Engineer: The target is large ribosomal subunit protein uL24 from Bacteroidota: MKKLILKKGDTVKVISGESRGQEGKIISIDTKKNRVIVEGVNLISKSEKPSAKNTNGGITKKEGSIHISNLMFVEGGKTVRLGRRTDEKTGKTERYSKKTKEAVK

The starting minibinder is: SVYALQERLDDLVDELYEIYVAAFDRGAPEDDEQRRLLAAIKMLDDREDDESEDVLRRKIAHGRRVRAALRRILAAV

Here is the predicted structure of the unmutated complex.
């Protein structure tokens, strides 16, 4: 498993588990646990205290974390595997699509 | 050579993920067989850099069996 290749802002698809088939952008990464929060995915019910108001007793949905092993990067609506390579001119690493062999942002 | 076998295995793993995702996009349920197949793909994807040619050939053979199983699942949906 290639750890830490996914970045905040990447669009990903869940490939296993209760949220399988859902897609969204990564909004938070926990590198210690190798888990991420994906916008709109893995919603769990949470009772929230009302902020400054009256009616409230709200049950809200918040995203639960998902282990990176259950996610794949999405490019152009298709899942792809990512690799990491070093640019020989600068010595800096870059991510690339293993399918097209082209760099990804 | 070792490098050629590594490339063949990497291409095979990419194909395995593609078929796995295609099958569940078409409605294949996540049953025990699919979970075992995904675990096998993950194990084939998680390689040591110093694996011998013999190990790599065995992994390619295993990956081909996983591919056959995934193709049967895809064809059934």
């Amino acid at each position: 498993m290639k750890k830490l290749i996914l970045k905040k802002g990447d669009t990903v698809k869940v490939i296993s588990g209760e949220s399988r088939g859902q897609e969204g952008k990564i909004i938070s990464i926990d590198t210690k646990k190798n888990r991420v929060i994906v916008e709109g995915v893995n919603l769990i019910s949470k009772s929230e205290k009302p902020s400054a108001k009256n009616t409230n007793g709200g049950i809200t949905k918040k995203e639960g974390s998902i282990h990176i092993s259950n996610l794949m990067f999405v490019e152009g609506g298709k899942t792809v595997r990512l690799g990491r390579r070093t640019d020989e001119k600068t010595g800096k690493t870059e991510r690339y699509s293993k399918k097209t062999k082209e760099a990804v942002k | 050579s070792v490098y050629a076998l590594q490339e063949r295995l990497d291409d095979l793993v990419d194909e395995l993920y593609e078929i796995y995702v295609a099958a569940f996009d078409r409605g294949a349920p996540e049953d025990d067989e699919q979970r075992r197949l995904l675990a096998a793909i993950k194990m084939l994807d998680d390689r040591e850099d110093d694996e011998s040619e013999d190990v790599l050939r065995r992994k390619i053979a295993h990956g081909r069996r996983v591919r056959a199983a995934l193709r049967r699942i895809l064809a059934a949906v």

Analyst: All structures and outcomes here come from computation, not from experiment.

Engineer: Is arginine in place of the binder's Tyr17 beneficial, detrimental or neutral?

Analyst: Strongly detrimental, as predicted. Tyr17, in the first helix, rests against the target's Ile15, Met72 and Arg81. Arginine keeps Ile15 and Met72 but loses Arg81, and the binder shifts, rearranging contacts elsewhere. A positive charge probably suits this partly greasy patch beside Arg81 less well than an aromatic ring does.

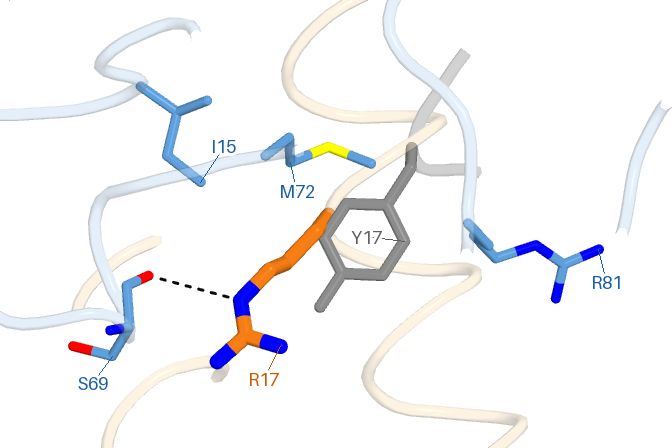
Arginine in place of Tyr17, with the old side chain gray, the new one orange, and the target's Ile15, Ser69, Met72 and Arg81 blue. Throughout, dashed lines are the polar contacts of just the one model drawn; the discussion ignores those that don't recur across predictions.

Engineer: Do glutamate in place of Tyr17 and phenylalanine in place of Ala28 give better affinity than the starting design, our reference?

Analyst: No, far poorer predicted affinity. The variant cannot be placed reliably on the target, so its contacts are unknown. It gives up the ring at 17 and adds bulk in the loop, where Ala28's backbone hydrogen-bonds to the target's Arg20. Either swap could be responsible.

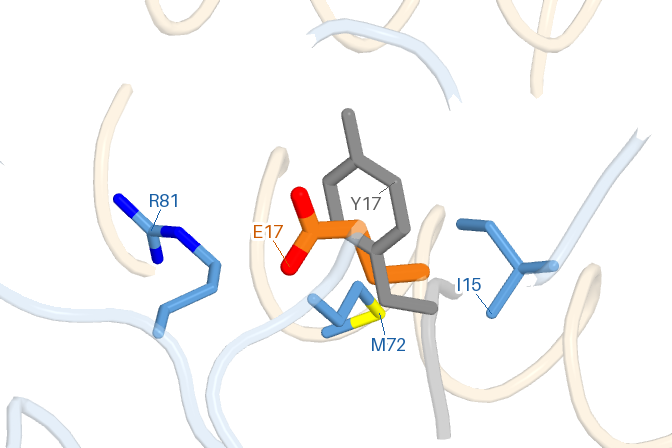
Glutamate in place of Tyr17, with the target's Ile15, Met72 and Arg81.

Engineer: If the reference acquires arginine in place of Glu30 and phenylalanine in place of Leu38, which way would binding move?

Analyst: Sharply downward, the predictions say, and again the binder's placement is uncertain. In the reference, Glu30 in the loop hydrogen-bonds to the target's Ser16 and Gly17 backbone and lies against Arg20. Leu38, in the second helix, only grazes the target's Ile15 and Ser16. Reversing the charge beside Arg20 is a plausible cause, though the phenylalanine may contribute.

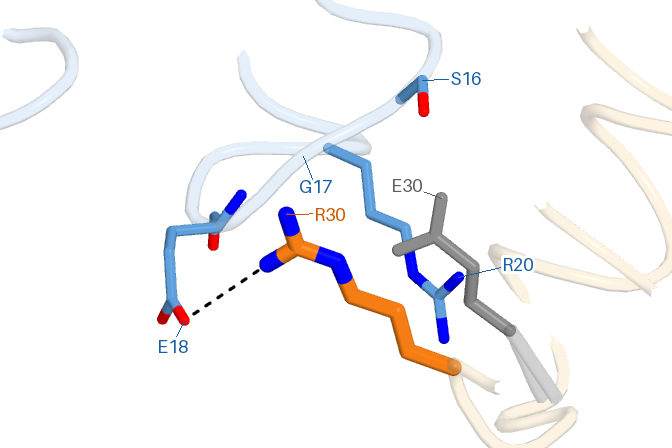
Arginine in place of Glu30, with the target's Ser16, Gly17, Glu18 and Arg20.

Engineer: What does tryptophan in place of Asp45 do to the interaction?

Analyst: It loosens the modelled interaction. Asp45, in the second helix, forms a salt bridge with the target's Arg81. Tryptophan lies against the target's His67, Ile68 and Ser69 instead, and the binder's Asp10 also lets go of Arg81. The new surface contact apparently cannot replace the charge pairing.

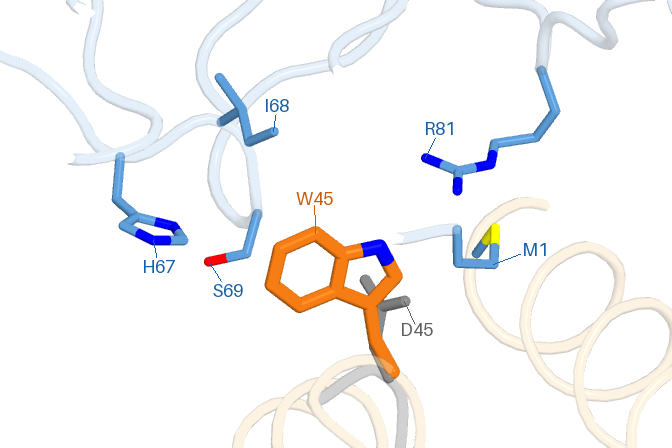
Tryptophan in place of Asp45, with the old binder laid onto the new pose and the target's His67, Ile68, Ser69 and Arg81.

Engineer: How would you label glutamine in place of Phe24?

Analyst: Beneficial, by prediction, and this variant becomes the reference. Phe24, in the first helix, touches the target's Lys13, Ile15, Arg20 and Gly21. Glutamine stays against Ile15 and Arg20 and adds a hydrogen bond to the target's Val14 backbone. That bond may help, or something less bulky than a ring may simply fit better.

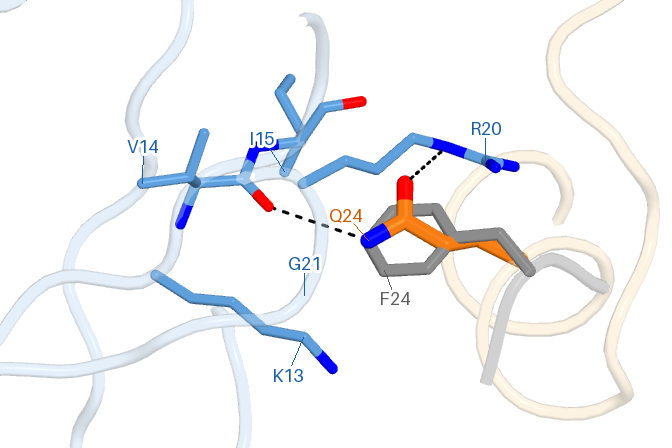
Glutamine in place of Phe24, with the target's Lys13, Val14, Ile15, Arg20 and Gly21.

Engineer: Does leucine in place of Glu30 improve on this reference's affinity?

Analyst: No, the computed affinity is poorer. Leucine still touches the target's Ser16 and Arg20, but its hydrocarbon side chain cannot reproduce glutamate's hydrogen bonds to Ser16 and the Gly17 backbone. This target loop seems to need a polar partner as well as a filled space.

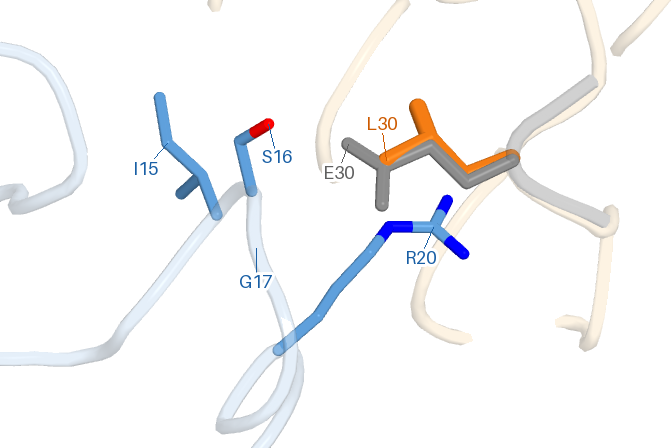
Leucine in place of Glu30, with the target's Ile15, Ser16, Gly17 and Arg20.

Engineer: Suppose the reference takes histidine in place of Glu30 and glutamate in place of Lys42. Where does binding go?

Analyst: Far downward, in the model. Histidine touches the target's Gly17 and Arg20 without glutamate's hydrogen bonds. Lys42, in the second helix, donates hydrogen bonds to the target's Ser69 and Asn70, whereas its replacement merely rests against Ser69. Losing polar contacts at both sites probably matters, but their shares cannot be separated.

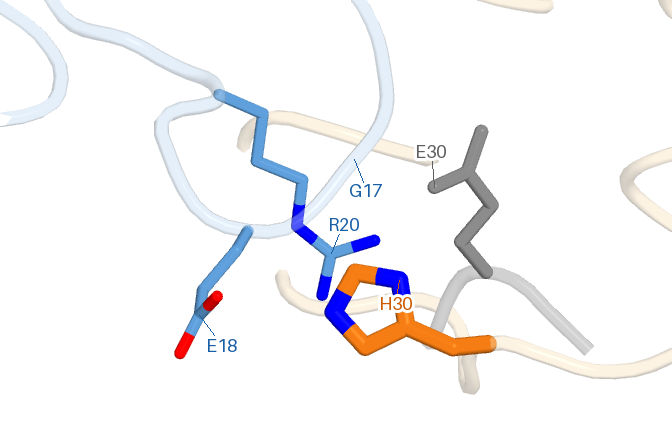
Histidine in place of Glu30, with the old binder laid onto the new pose and the target's Gly17, Glu18 and Arg20.

Engineer: Tell me what glycine in place of Asp11 does.

Analyst: Nothing notable; the predicted interaction holds, and the reference stays. Neither residue at this first-helix position makes a lasting contact with the target, which probably explains the tolerance. Glycine tends to weaken helices, but no cost shows here.

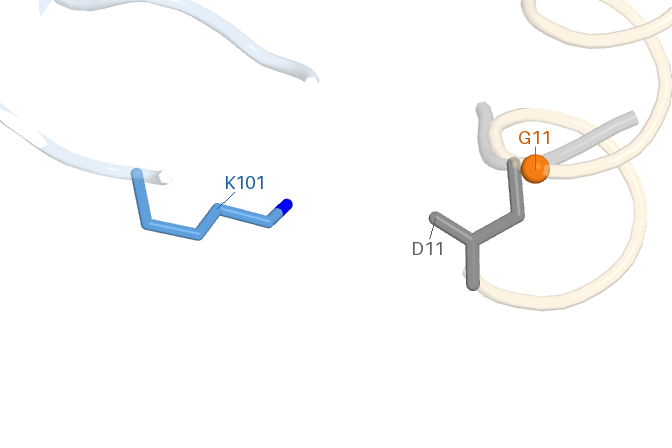
Glycine in place of Asp11, with the target's Lys101.

Engineer: Are isoleucine in place of Leu38 and lysine in place of Asp45 beneficial, detrimental or neutral together?

Analyst: Heavily detrimental in the predictions, with no dependable placement of the binder. In the reference, Leu38 touches the target's Ile15 and Asp45 pairs with its Arg81. Lysine would turn that attraction into repulsion, which is the likelier problem, but isoleucine's different branching cannot be ruled out.

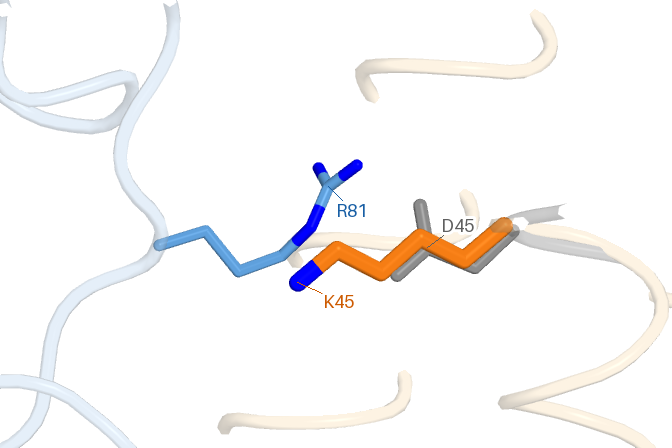
Lysine in place of Asp45, with the variant laid onto the earlier design's pose and the target's Arg81.

Engineer: Does asparagine in place of Asp10 bring better affinity?

Analyst: No, about equal predicted affinity, so the swap is not kept. Asp10, in the first helix, forms salt bridges with the target's Arg81 and Lys98 and a backbone hydrogen bond to Arg81. Asparagine holds no stable contact, while the binder's Val21 gains one with the target's Thr79. That may compensate, or Asp10's bridges may be worth less than they look.

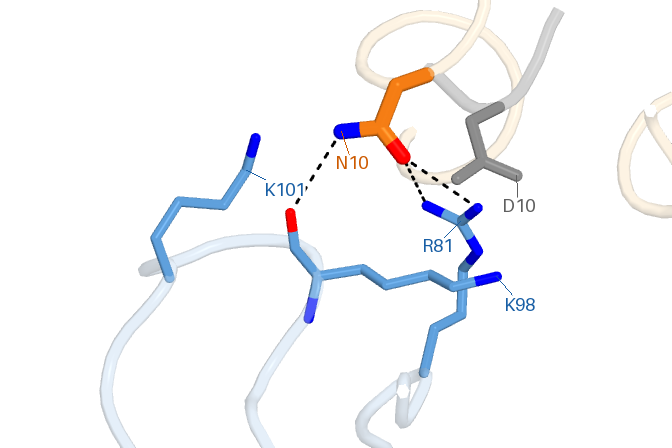
Asparagine in place of Asp10, with the target's Arg81, Lys98 and Lys101.

Engineer: With phenylalanine in place of Tyr17, which direction would binding move?

Analyst: Probably nowhere; it stays flat in the model, and Tyr17 remains. Phenylalanine keeps the target's Met72 and Arg81, though it loses Ile15. Set beside the arginine variant, this suggests that the ring matters and the hydroxyl is dispensable.

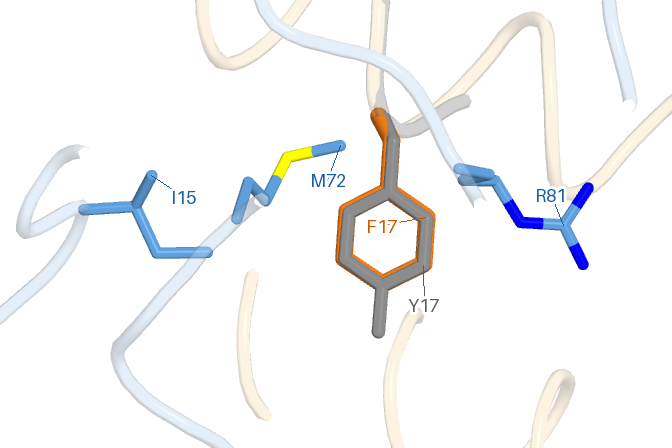
Phenylalanine in place of Tyr17, with the target's Ile15, Met72 and Arg81.

Engineer: What do threonine in place of Asp14 and valine in place of Gln24 do to the interaction?

Analyst: They tighten the computed interaction, and both enter the reference. Asp14, in the first helix, lies against the target's Arg81; threonine hydrogen-bonds to it and touches Lys99. Valine gives up glutamine's contacts with the target's Val14 and Ile15 but keeps Arg20. Nearby, the binder's Tyr20 gains a hydrogen bond to Arg20, and its Val21 meets the target's Lys13. The helix may be seating better, though neither swap can be credited alone.

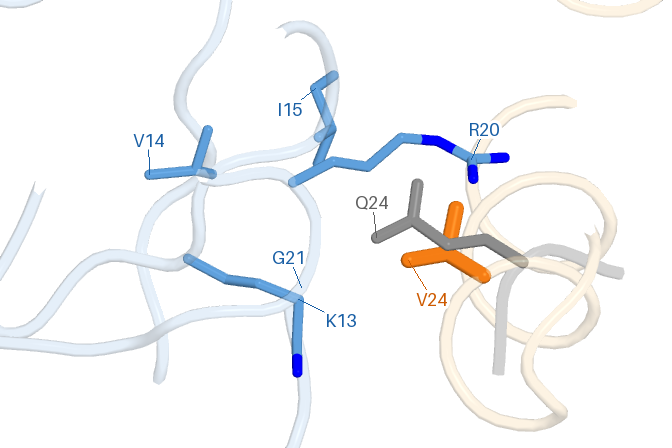
Valine in place of Gln24, with the target's Lys13, Val14, Ile15, Arg20 and Gly21.

Engineer: Which label fits valine in place of Ala28?

Analyst: Beneficial, according to the predictions, so it joins the reference. Both residues hydrogen-bond to the target's Arg20 through their backbone. Elsewhere, the binder's Asp11 gains a salt bridge with the target's Lys101, while its Gln34 and Lys42 lose hydrogen bonds to the target's Arg20 and Ser69, respectively. The contacts do not clearly explain the gain.

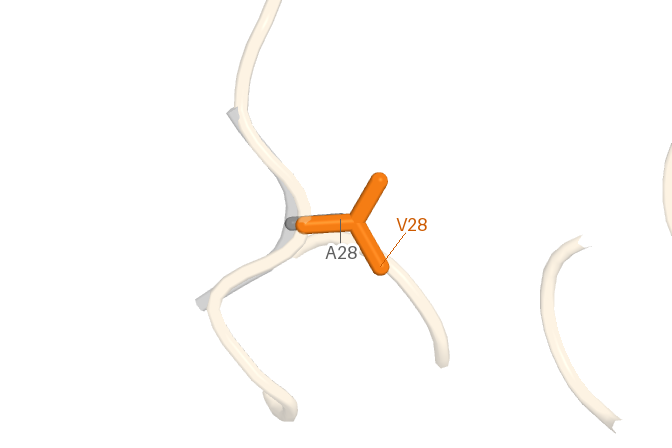
Valine in place of Ala28, with no target residue close enough to be drawn.

Engineer: Is affinity any better with lysine in place of Leu38 and tryptophan in place of Asp46?

Analyst: No, it is expected to be much poorer. Lysine keeps leucine's contact with the target's Ile15, touches Ser16 and hydrogen-bonds to Asn70 and the Ser69 backbone. Tryptophan, in the loop after the second helix, loses Asp46's salt bridge with the target's Lys2 and finds no lasting partner. The binder's Tyr17 also leaves Ile15. This variant alone cannot tell us which swap is costly.

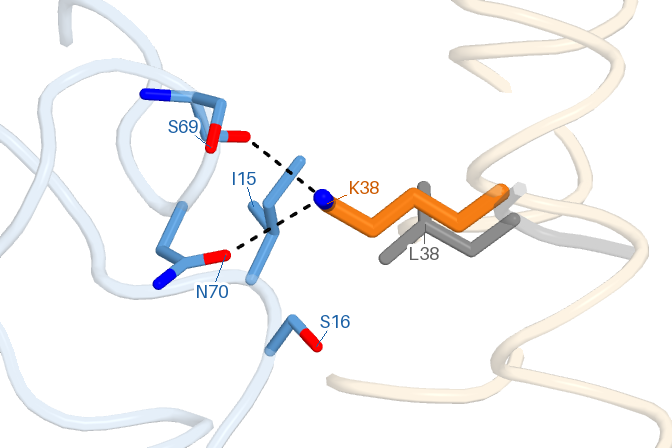
Lysine in place of Leu38, with the target's Ile15, Ser16, Ser69 and Asn70.

Engineer: And if the reference acquires only lysine in place of Leu38, where would binding go?

Analyst: Steeply downward in the model, so this swap is enough to do the damage. Lysine makes the same new hydrogen bonds, but the binder's Lys42 loses its bond to the target's Asn70, and Tyr20 its bond to Arg20. The new lysine may compete with Lys42, and tucking a charge against Ile15 is probably costly. Added hydrogen bonds need not mean a better design.

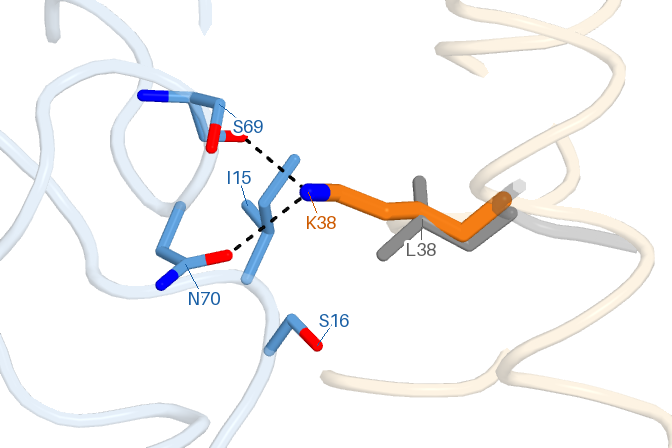
Lysine alone in place of Leu38, with the target's Ile15, Ser16, Ser69 and Asn70.

Engineer: What is the effect of glutamate in place of Asp45?

Analyst: The predicted interaction holds about steady, and Asp45 stays. Glutamate keeps the salt bridge with the target's Arg81 and lies against it, though the backbone hydrogen bond to the target's Lys2 goes. Given the variants with tryptophan and lysine here, negative charge appears to matter more than length.

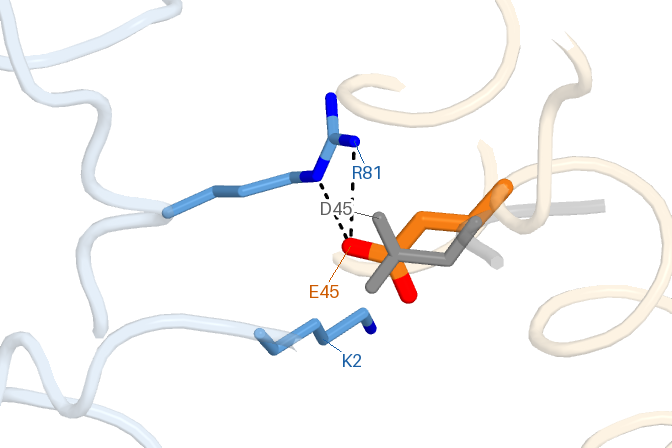
Glutamate in place of Asp45, with the target's Lys2 and Arg81.

Engineer: Which design is best overall?

Analyst: The one with threonine in place of Asp14, valine in place of Phe24 and valine in place of Ala28. Its modelled interface is confident, and it is predicted to bind far better than the start: SVYALQERLDDLVTELYEIYVAAVDRGVPEDDEQRRLLAAIKMLDDREDDESEDVLRRKIAHGRRVRAALRRILAAV

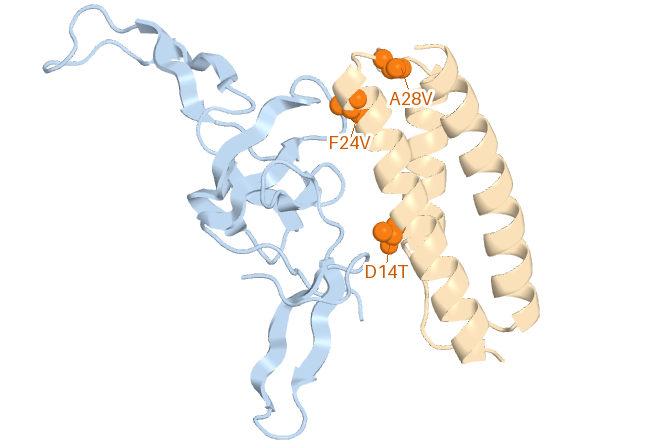
The whole final complex, with the target pale blue, the binder pale orange, and side chains that differ from the start as orange spheres.

Engineer: What does this target want from a binder?

Analyst: The predictions favor nonpolar contact around the target's Ile15 and Met72, with acidic and polar groups meeting its basic residues. On the binder, that means an aromatic ring at 17, leucine at 38, glutamate at 30 for the target's Ser16–Gly17 loop, and either acid at 45 for its Arg81. They favor something smaller than phenylalanine at 24, with the best design pairing valine there with threonine at 14, and valine over alanine at 28.

The binder's Tyr20 against the target's Ile15, Lys42 against Asn70, and Glu18, Asp25 and Asp46 against target lysines also carry the modelled interface, though none is changed in isolation. Positions 10 and 11 tolerated losing their charge in an earlier reference. The predictions argue against positive charge at 17 or 38, against giving up the hydrogen bonds at 30, and against trading the acid at 45 for bulk.